The target is a bacterial DUF427 domain-containing protein, possibly a single domain of a longer chain. Its binding site combines short helices, strands and loops, with several acidic side chains beside a hydrophobic patch.

Target sequence: MRATFNGQTLAESDATVVVEGNHYFPPESVDWELLEATDTHTTCPWKGVASYWSVADAGPEAKDVAWAYPDPKDAAKEITNHVAFWRGVVVEP

Starting antibody Fv: VH: EVQLVESGGGLVKPGGSLKLSCAASGFTFDNYSDSWVRQTPEKRLEWVAMINDVLGLTYYPDSVKGRFTISRDNAKNTLYLQMSSLRSEDTAMYYCARTFANRGFAYWGQGTLVTVSA VL: DIQMTQSPASQSASLGESVTITCLASQTVTNQLAWYQQKPGKSPQLLIYADDNLFDGVPSRFSGSGSGTKFSFKISSLQAEDFVSYYCQQRNLHRFTFGGGTKLEIK

The predicted pose of the binder on its target:
């Protein structure tokens, strides 16, 4: 699996975990230096609190296009710090 | 105001070990990565190790994997490179460098020379 | 790893002229190509990042262009201090490779 934004590779892994139709990329497969943490947080009842990242210096279309659970609830421990992508990020094999 | 200063270089025999240090000061931003980049006598630049700020994840090229270990002591604001099983081709000027976002290696130290010779 | 082929290895030019240095990548590089200047006895210094963005404090006579596998670095109106070495560098995920360098010499 590969996650790209405007052709720029943000993550690549053969070991993504699929949860609710989203590919969660292992933290070591993510190019964290291209990402910028934001103040956006959401809460999932069974996964816990999600933190969000934008693609750095890439404008409003890149805002909050990545999320992860740094401290998930027990049922979601397998995706701790795994990153999922949406919106303008293309996720494909 | 921002500064990276390498130390610990010297002469070492093949098969030996050496630990390099890089003291960082004046930086105020988060979500960066620190790297070691070496320049050979032939003036070729080679990246040899990276550690990221977020999770402390480390990365190496195949040429040094298993022989070099990058680490960071956040309390001392110091980056390290532990080198072992040194070879003559490891002879180079070793720089520490810092990246963030899509900037590439934006900050460099002055370098420390490592010579591996019998 | 993505290999970077930089050309020429050396180039002569006169003050006030323009020069172009080329890097060819073995695979597509998107928004991840940088250019560095290195003066004798000094560490490399970032000039251009993300293919064509000037780093802070870098004179406008330096420029980067290109996309995909072919990238160019241009110095317009050469100054005396520009006759030093230049390197390209790509980043893909967590792996970095540099071109072989170009030494610019005054005629």
């Amino acid at each position: 699996m590969r996650a790209t934004f405007n052709g720029q590779t943000l993550a690549e892994s053969d070991a993504t975990v699929v949860v609710e139709g989203n590919h969660y990329f292992p933290p070591e497969s993510v190019d964290w230096e291209l990402l910028e943490a934001t103040d956006t947080h959401t809460t999932c009842p069974w996964k816990g609190v999600a933190s969000y990242w934008s693609v750095a210096d890439a404008g409003p279309e890149a805002k909050d296009v990545a999320w992860a659970y740094p401290d998930p609830k027990d049922a979601a421990k397998e995706i701790t710090n795994h990153v999922a992508f949406w919106r303008g990020v293309v996720v494909e094999p | 105001e921002v500064q990276l200063v390498e130390s610990g270089g010297g002469l070492v025999k093949p098969g030996g070990s050496l630990k390099l240090s890089c003291a960082a000061s004046g930086f105020t931003f988060d979500n960066y990565s620190d790297s070691w980049v070496r320049q050979t006598p032939e003036k070729r630049l080679e990246w040899v190790a990276m550690i990221n700020d977020v999770l402390g994840l480390t990365y190496y090229p195949d040429s040094v994997k298993g022989r070099f270990t990058i680490s960071r002591d956040n309390a001392k604001n110091t980056l390290y490179l532990q080198m072992s099983s040194l070879r003559s081709e490891d002879t180079a000027m070793y720089y520490c460098a810092r990246t963030f976002a899509n900037r590439g290696f934006a900050y460099w130290g002055q370098g420390t020379l490592v010579t591996v010779s019998a | 790893d993505i290999q970077m082929t930089q050309s020429p290895a050396s180039q002569s030019a006169s003050l006030g002229e323009s020069v172009t240095i080329t890097c060819l990548a073995s695979q597509t590089v998107t928004n991840q190509l940088a250019w560095y200047q290195q003066k004798p006895g000094k560490s490399p210094q970032l000039l251009i990042y993300a293919d064509d963005n000037l780093f802070d404090g870098v004179p406008s006579r330096f420029s980067g262009s290109g996309s995909g596998t072919k990238f160019s670095f241009k110095i317009s109106s050469l100054q005396a201090e520009d006759f030093v070495s230049y390197y390209c560098q790509q980043r893909n995920l967590h792996r970095f490779t540099f071109g072989g360098g170009t030494k610019l010499e005054i005629k």

Residues are numbered sequentially along each chain, and those marked VH or VL belong to the antibody. All structures here are models, so every effect on binding is a prediction rather than a measurement.

The starting design meets target Asp31, Glu33 and Asp57 with arginines, and target Pro27 and Trp32 with aliphatic side chains from CDR-H2. It is the first baseline, meaning the best design so far, from which each mutant is made and against which it is judged.

The mutant VH Asn31Asp/Leu55Gly/Asn102Leu is expected to be a much weaker binder. In the baseline, VH Asn31 hydrogen-bonds to the backbone of target Trp32 and Leu35, VH Leu55 rests against target Pro27, Trp32 and Asn81, and VH Asn102 only grazes the target. The mutant has no reliable docking geometry. Lost hydrophobic bulk and added negative charge near an acidic surface are both plausible causes.

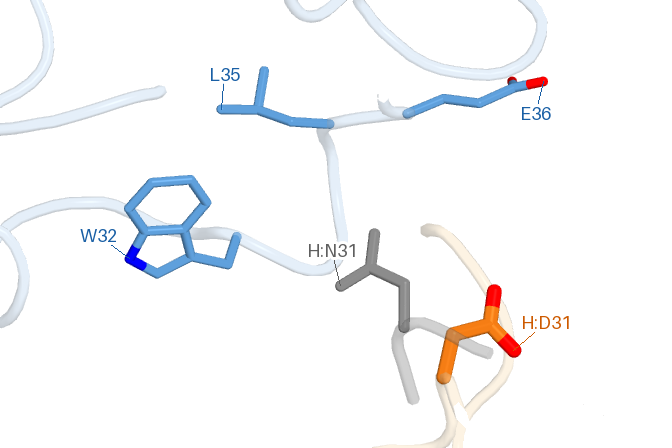
VH Asn31Asp is overlaid on the baseline pose near target Trp32, Leu35 and Glu36, with the old side chain gray, the new one orange and target residues blue. In every panel, a dashed line is a polar contact in that particular model; some don't hold up in repeat predictions, and the text doesn't count them.

With VH Asn31Arg/Met50Tyr/Tyr59Asn, the prediction is much weaker binding, and the antibody cannot be placed with confidence. The substitutions replace the amide at VH 31, enlarge a residue that just reaches target Glu33, and shorten the side chain that bonds to the target Glu28 backbone. Their effects cannot be separated.

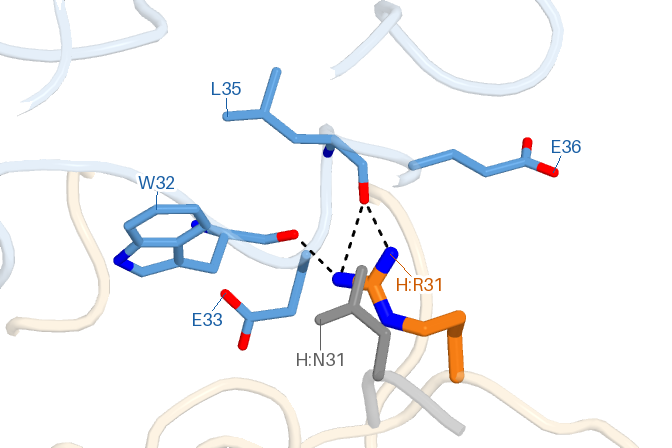
VH Asn31Arg is shown with target Trp32, Glu33, Leu35 and Glu36.

VH Leu55Lys with VL Thr30Leu is expected to bind far more weakly, with no dependable pose. Lysine brings a charge to the hydrophobic patch, while leucine lacks the hydroxyl that VL Thr30 offers to the target Gly7 backbone. Either could be costly.

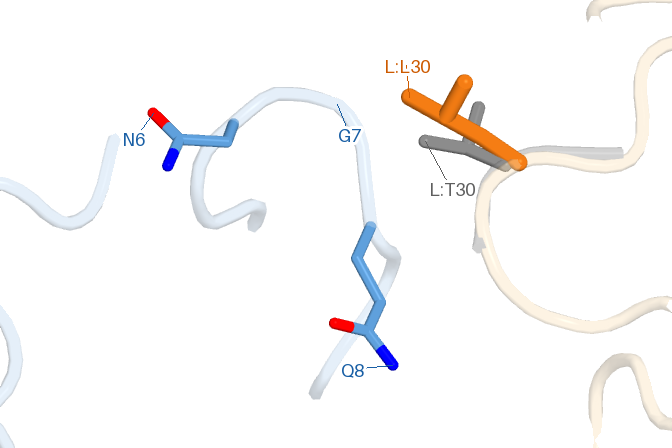
VL Thr30Leu is overlaid on the baseline pose beside target Asn6, Gly7 and Gln8.

VH Leu55Gly alone is expected to be a much weaker binder. Glycine has no side chain to cover target Pro27, Trp32 and Asn81, and the docking becomes uncertain. This substitution could therefore account for the first mutant's result by itself. Together with the lysine mutant, it suggests that the patch needs nonpolar bulk.

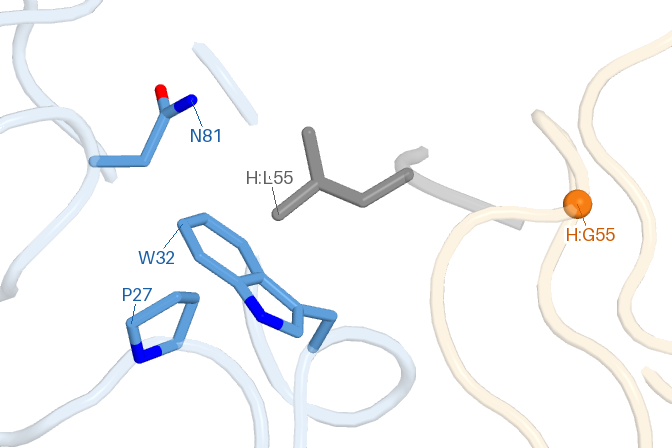
VH Leu55Gly is superimposed on the baseline pose with target Pro27, Trp32 and Asn81.

Weaker binding is predicted for VH Arg103Gly. The salt bridge to target Asp57 disappears, and glycine makes no lasting contact. Hydrogen bonds from VH Ala101 to target Glu33 and from VL His94 to target Val30 also go, so the arginine may steady the interface as well as pair a charge.

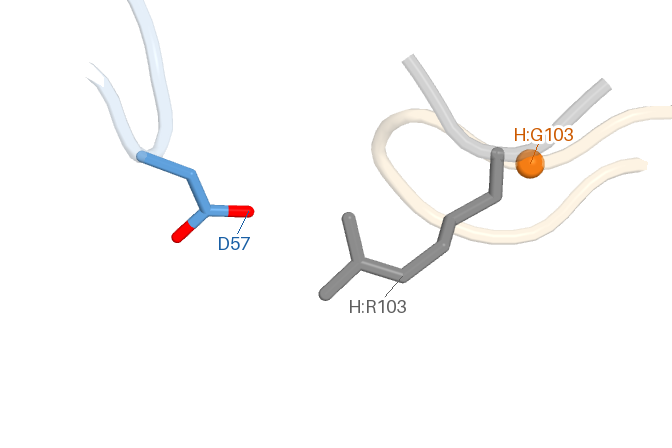
VH Arg103Gly is shown with target Asp57.

The VH Tyr59Gly mutant is expected to be a weaker binder. Tyrosine reaches the backbone of target Glu28, which glycine cannot do. Contacts shift elsewhere, with VL His94 gaining hydrogen bonds to target Asp31 and Glu33 and VH Ala101 losing its own, but the gains apparently do not compensate.

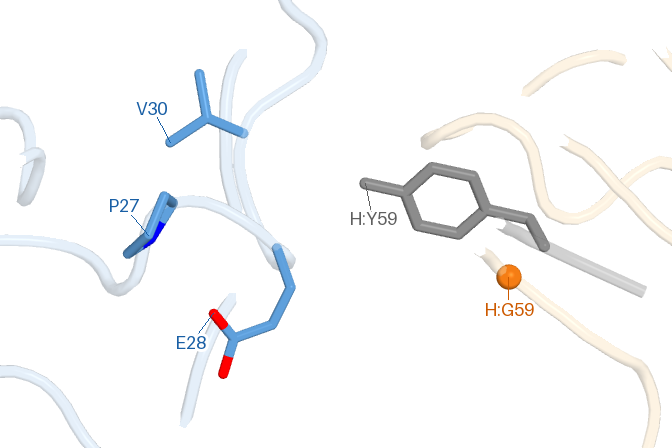
VH Tyr59Gly is shown beside target Pro27, Glu28 and Val30.

VL Gln32Asn/His94Asn is expected to be a stronger binder and becomes the baseline. Where VL Gln32 only brushes target Gln8 and Leu34, the shorter asparagine hydrogen-bonds to Gln8. VL Asn94 keeps the bond to the target Val30 backbone but gives up histidine's packing against target Asp31. Elsewhere, the VL Asn31 backbone bonds to target Gln8 and VH Asn102 settles against target Leu34, although VH Leu55 loses its packing with target Trp32. A closer polar fit around Gln8 may explain the gain, but neither substitution is tested alone.

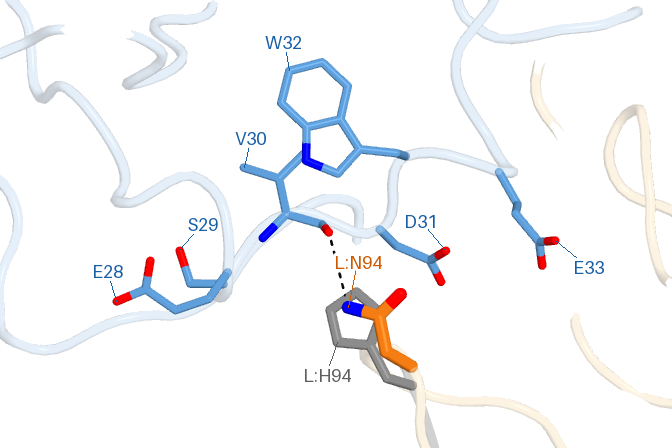
VL His94Asn is shown along the target segment from Glu28 to Glu33.

For VH Tyr32Asn/Thr99Val/Asn102Glu, the expectation is a much weaker binder, and no convincing pose emerges. All three baseline residues lie by target Glu33: VH Tyr32 grazes it, VH Thr99 hydrogen-bonds to it, and VH Asn102 pairs with it backbone to backbone. Valine removes a hydroxyl and glutamate adds a like charge, either of which could disturb this cluster.

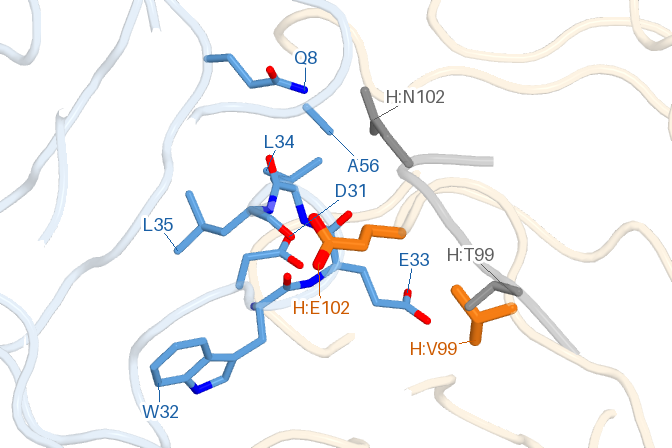
VH Asn102Glu and Thr99Val are overlaid on the baseline pose near target Asp31, Glu33 and Leu34.

VL Asn31Gln/Arg91Val is predicted to bind much more weakly. Valine cannot replace the salt bridges from VL Arg91 to target Asp31 and Glu33, and VL Gln31 keeps only a glancing contact with target Gln8. VH Arg103 picks up a salt bridge to target Asp31, while VH Tyr59 loses its bond to target Glu28. Removing the positive charge is the likelier cause, though it is not isolated.

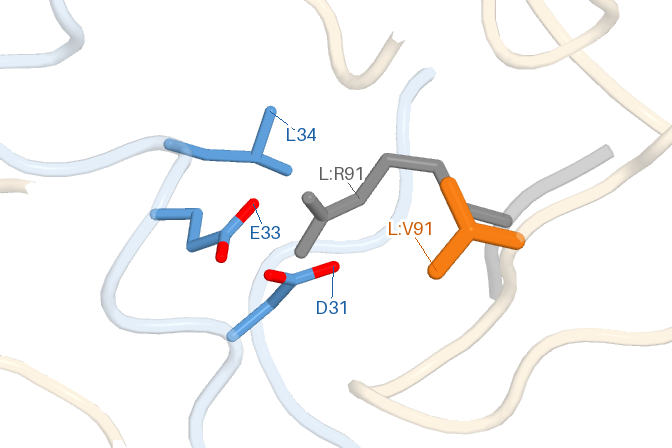
VL Arg91Val is shown with target Asp31, Glu33 and Leu34.

VH Ser33Gly is expected to bind about as well as the baseline, which is retained. The serine side chain's hydrogen bond and packing with target Glu33 vanish, as does VH Asn102's packing with target Leu34, but the backbone bond to Glu33 remains. This hydroxyl seems dispensable, perhaps because the glutamate has other partners.

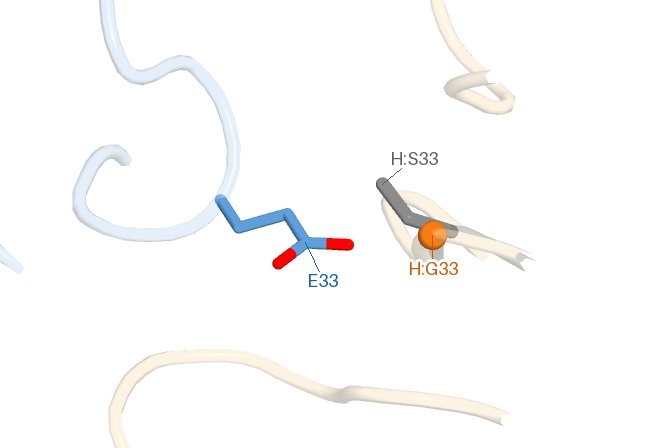
VH Ser33Gly is shown beside target Glu33.

A stronger binder is expected from VH Thr99Ser, which is carried forward. Serine keeps the hydrogen bond to target Glu33 while shedding a methyl group. The backbones of VH Phe100 and Asn102 make new bonds to Glu33, as VH Ser33 loses some of its contact with that residue and VH Leu55 lets go of target Pro27. The smaller side chain may let CDR-H3 fit more closely around the carboxylate.

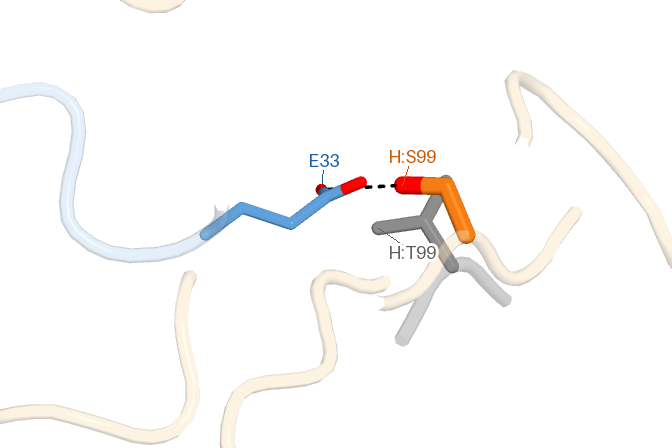
VH Thr99Ser is shown with target Glu33.

The mutant VH Ser99Met/Phe100Leu/Ala101Val is expected to be a weaker binder. Methionine packs against target Glu33 in place of serine's hydrogen bond, VH Leu100 loses the backbone bond to it, and VH Val101, like alanine, makes only marginal contact. VH Ser33 also loses its hydrogen bond to Glu33. Nonpolar packing appears to be a poor exchange for donors around a charged group.

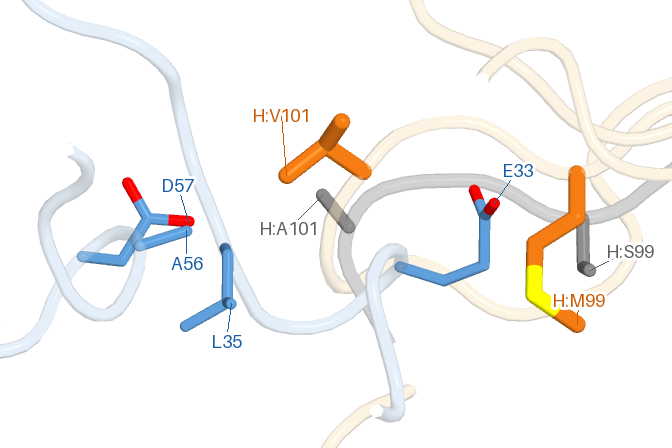
VH Ala101Val and Ser99Met are shown with target Glu33, Leu35, Ala56 and Asp57.

VH Ser99Glu is expected to be a far weaker binder, and its placement on the target is uncertain. A small hydroxyl donor to target Glu33 becomes a larger carboxylate, so repulsion and crowding are both likely. That reading fits the whole series at VH 99, where serine does best, threonine serves, and the mutants carrying valine or methionine fall behind.

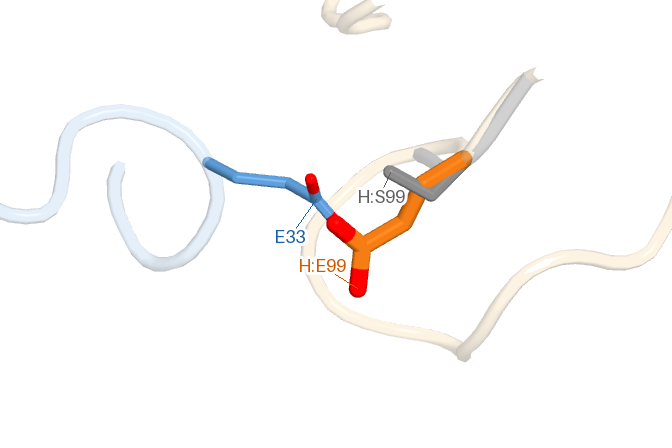
VH Ser99Glu is overlaid on the baseline pose next to target Glu33.

Combining VH Asn102Gly with VL Thr30Asn/Asn31Lys gives what is expected to be a stronger binder, and it becomes the baseline. VH Gly102 keeps the backbone bond to target Glu33 but no longer packs with target Leu34. VL Asn30, like the threonine before it, only skims target Gly7 and Gln8. VL Lys31 retains the backbone bond and packing with target Gln8 while losing the side-chain bond. These contacts do not explain the gain, though glycine's flexibility or lysine's charge near an acidic target might contribute.

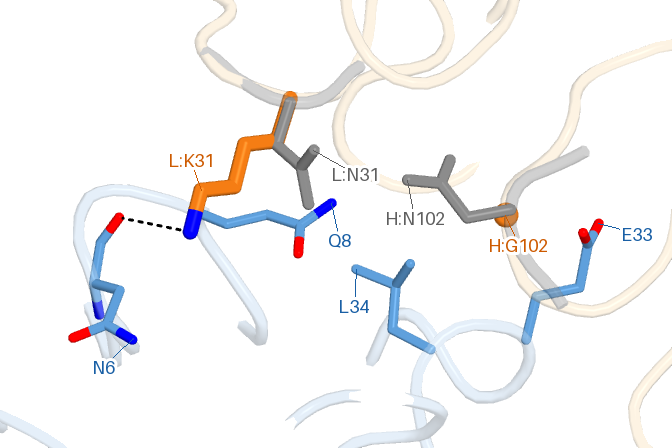
VH Asn102Gly and VL Asn31Lys are shown with target Asn6, Gln8, Glu33 and Leu34.

Much weaker binding is predicted for VH Arg103Glu with VL Lys31Arg/Arg91Ile, which yields no trustworthy pose. The mutant reverses the charge facing target Asp57, removes the partner of target Asp31 and Glu33, and alters a side chain lying against target Gln8. The earlier mutants lacking either arginine point toward the lost salt bridges as the cause.

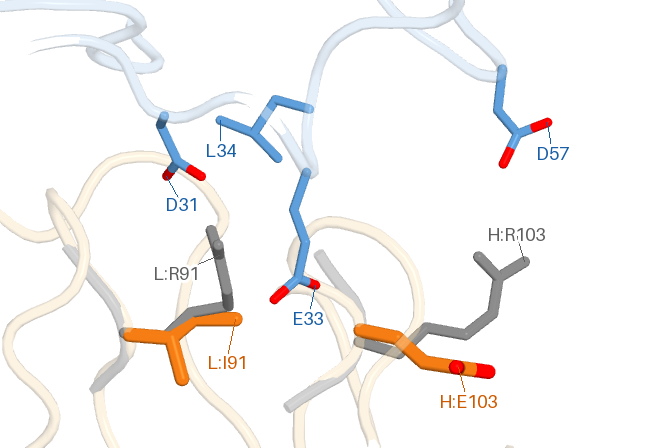
VH Arg103Glu and VL Arg91Ile are overlaid on the baseline pose with target Asp31, Glu33, Leu34 and Asp57.

The best design overall carries VH Thr99Ser/Asn102Gly and VL Thr30Asn/Asn31Lys/Gln32Asn/His94Asn. It is expected to be a much stronger binder than the starting design, and its interface is modeled with confidence.

Final design: VH: EVQLVESGGGLVKPGGSLKLSCAASGFTFDNYSDSWVRQTPEKRLEWVAMINDVLGLTYYPDSVKGRFTISRDNAKNTLYLQMSSLRSEDTAMYYCARSFAGRGFAYWGQGTLVTVSA VL: DIQMTQSPASQSASLGESVTITCLASQTVNKNLAWYQQKPGKSPQLLIYADDNLFDGVPSRFSGSGSGTKFSFKISSLQAEDFVSYYCQQRNLNRFTFGGGTKLEIK

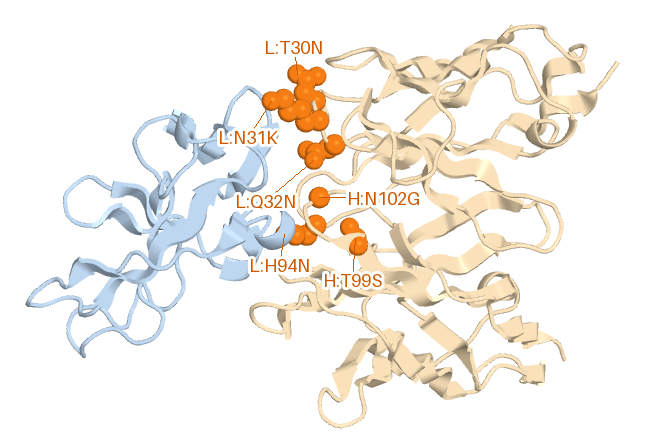
The final complex shows the target in pale blue and the antibody in pale orange, with side chains that differ from the start as orange spheres.

For this target, the predictions favor arginines at VL 91, facing target Asp31 and Glu33, and at VH 103, facing target Asp57. They favor a small hydroxyl at VH 99 and backbone donors from CDR-H3 around target Glu33, with glycine acceptable at VH 33 and VH 102. Leucine at VH 55 supplies nonpolar bulk against target Trp32 and Asn81, and tyrosine at VH 59 reaches the target Glu28 backbone. Short amides at VL 32 and VL 94, favored as a pair, meet target Gln8 and the Val30 backbone. The predictions disfavor acidic or bulky nonpolar residues at VH 99, loss of either arginine, and stripping the side chain from VH 55 or VH 59.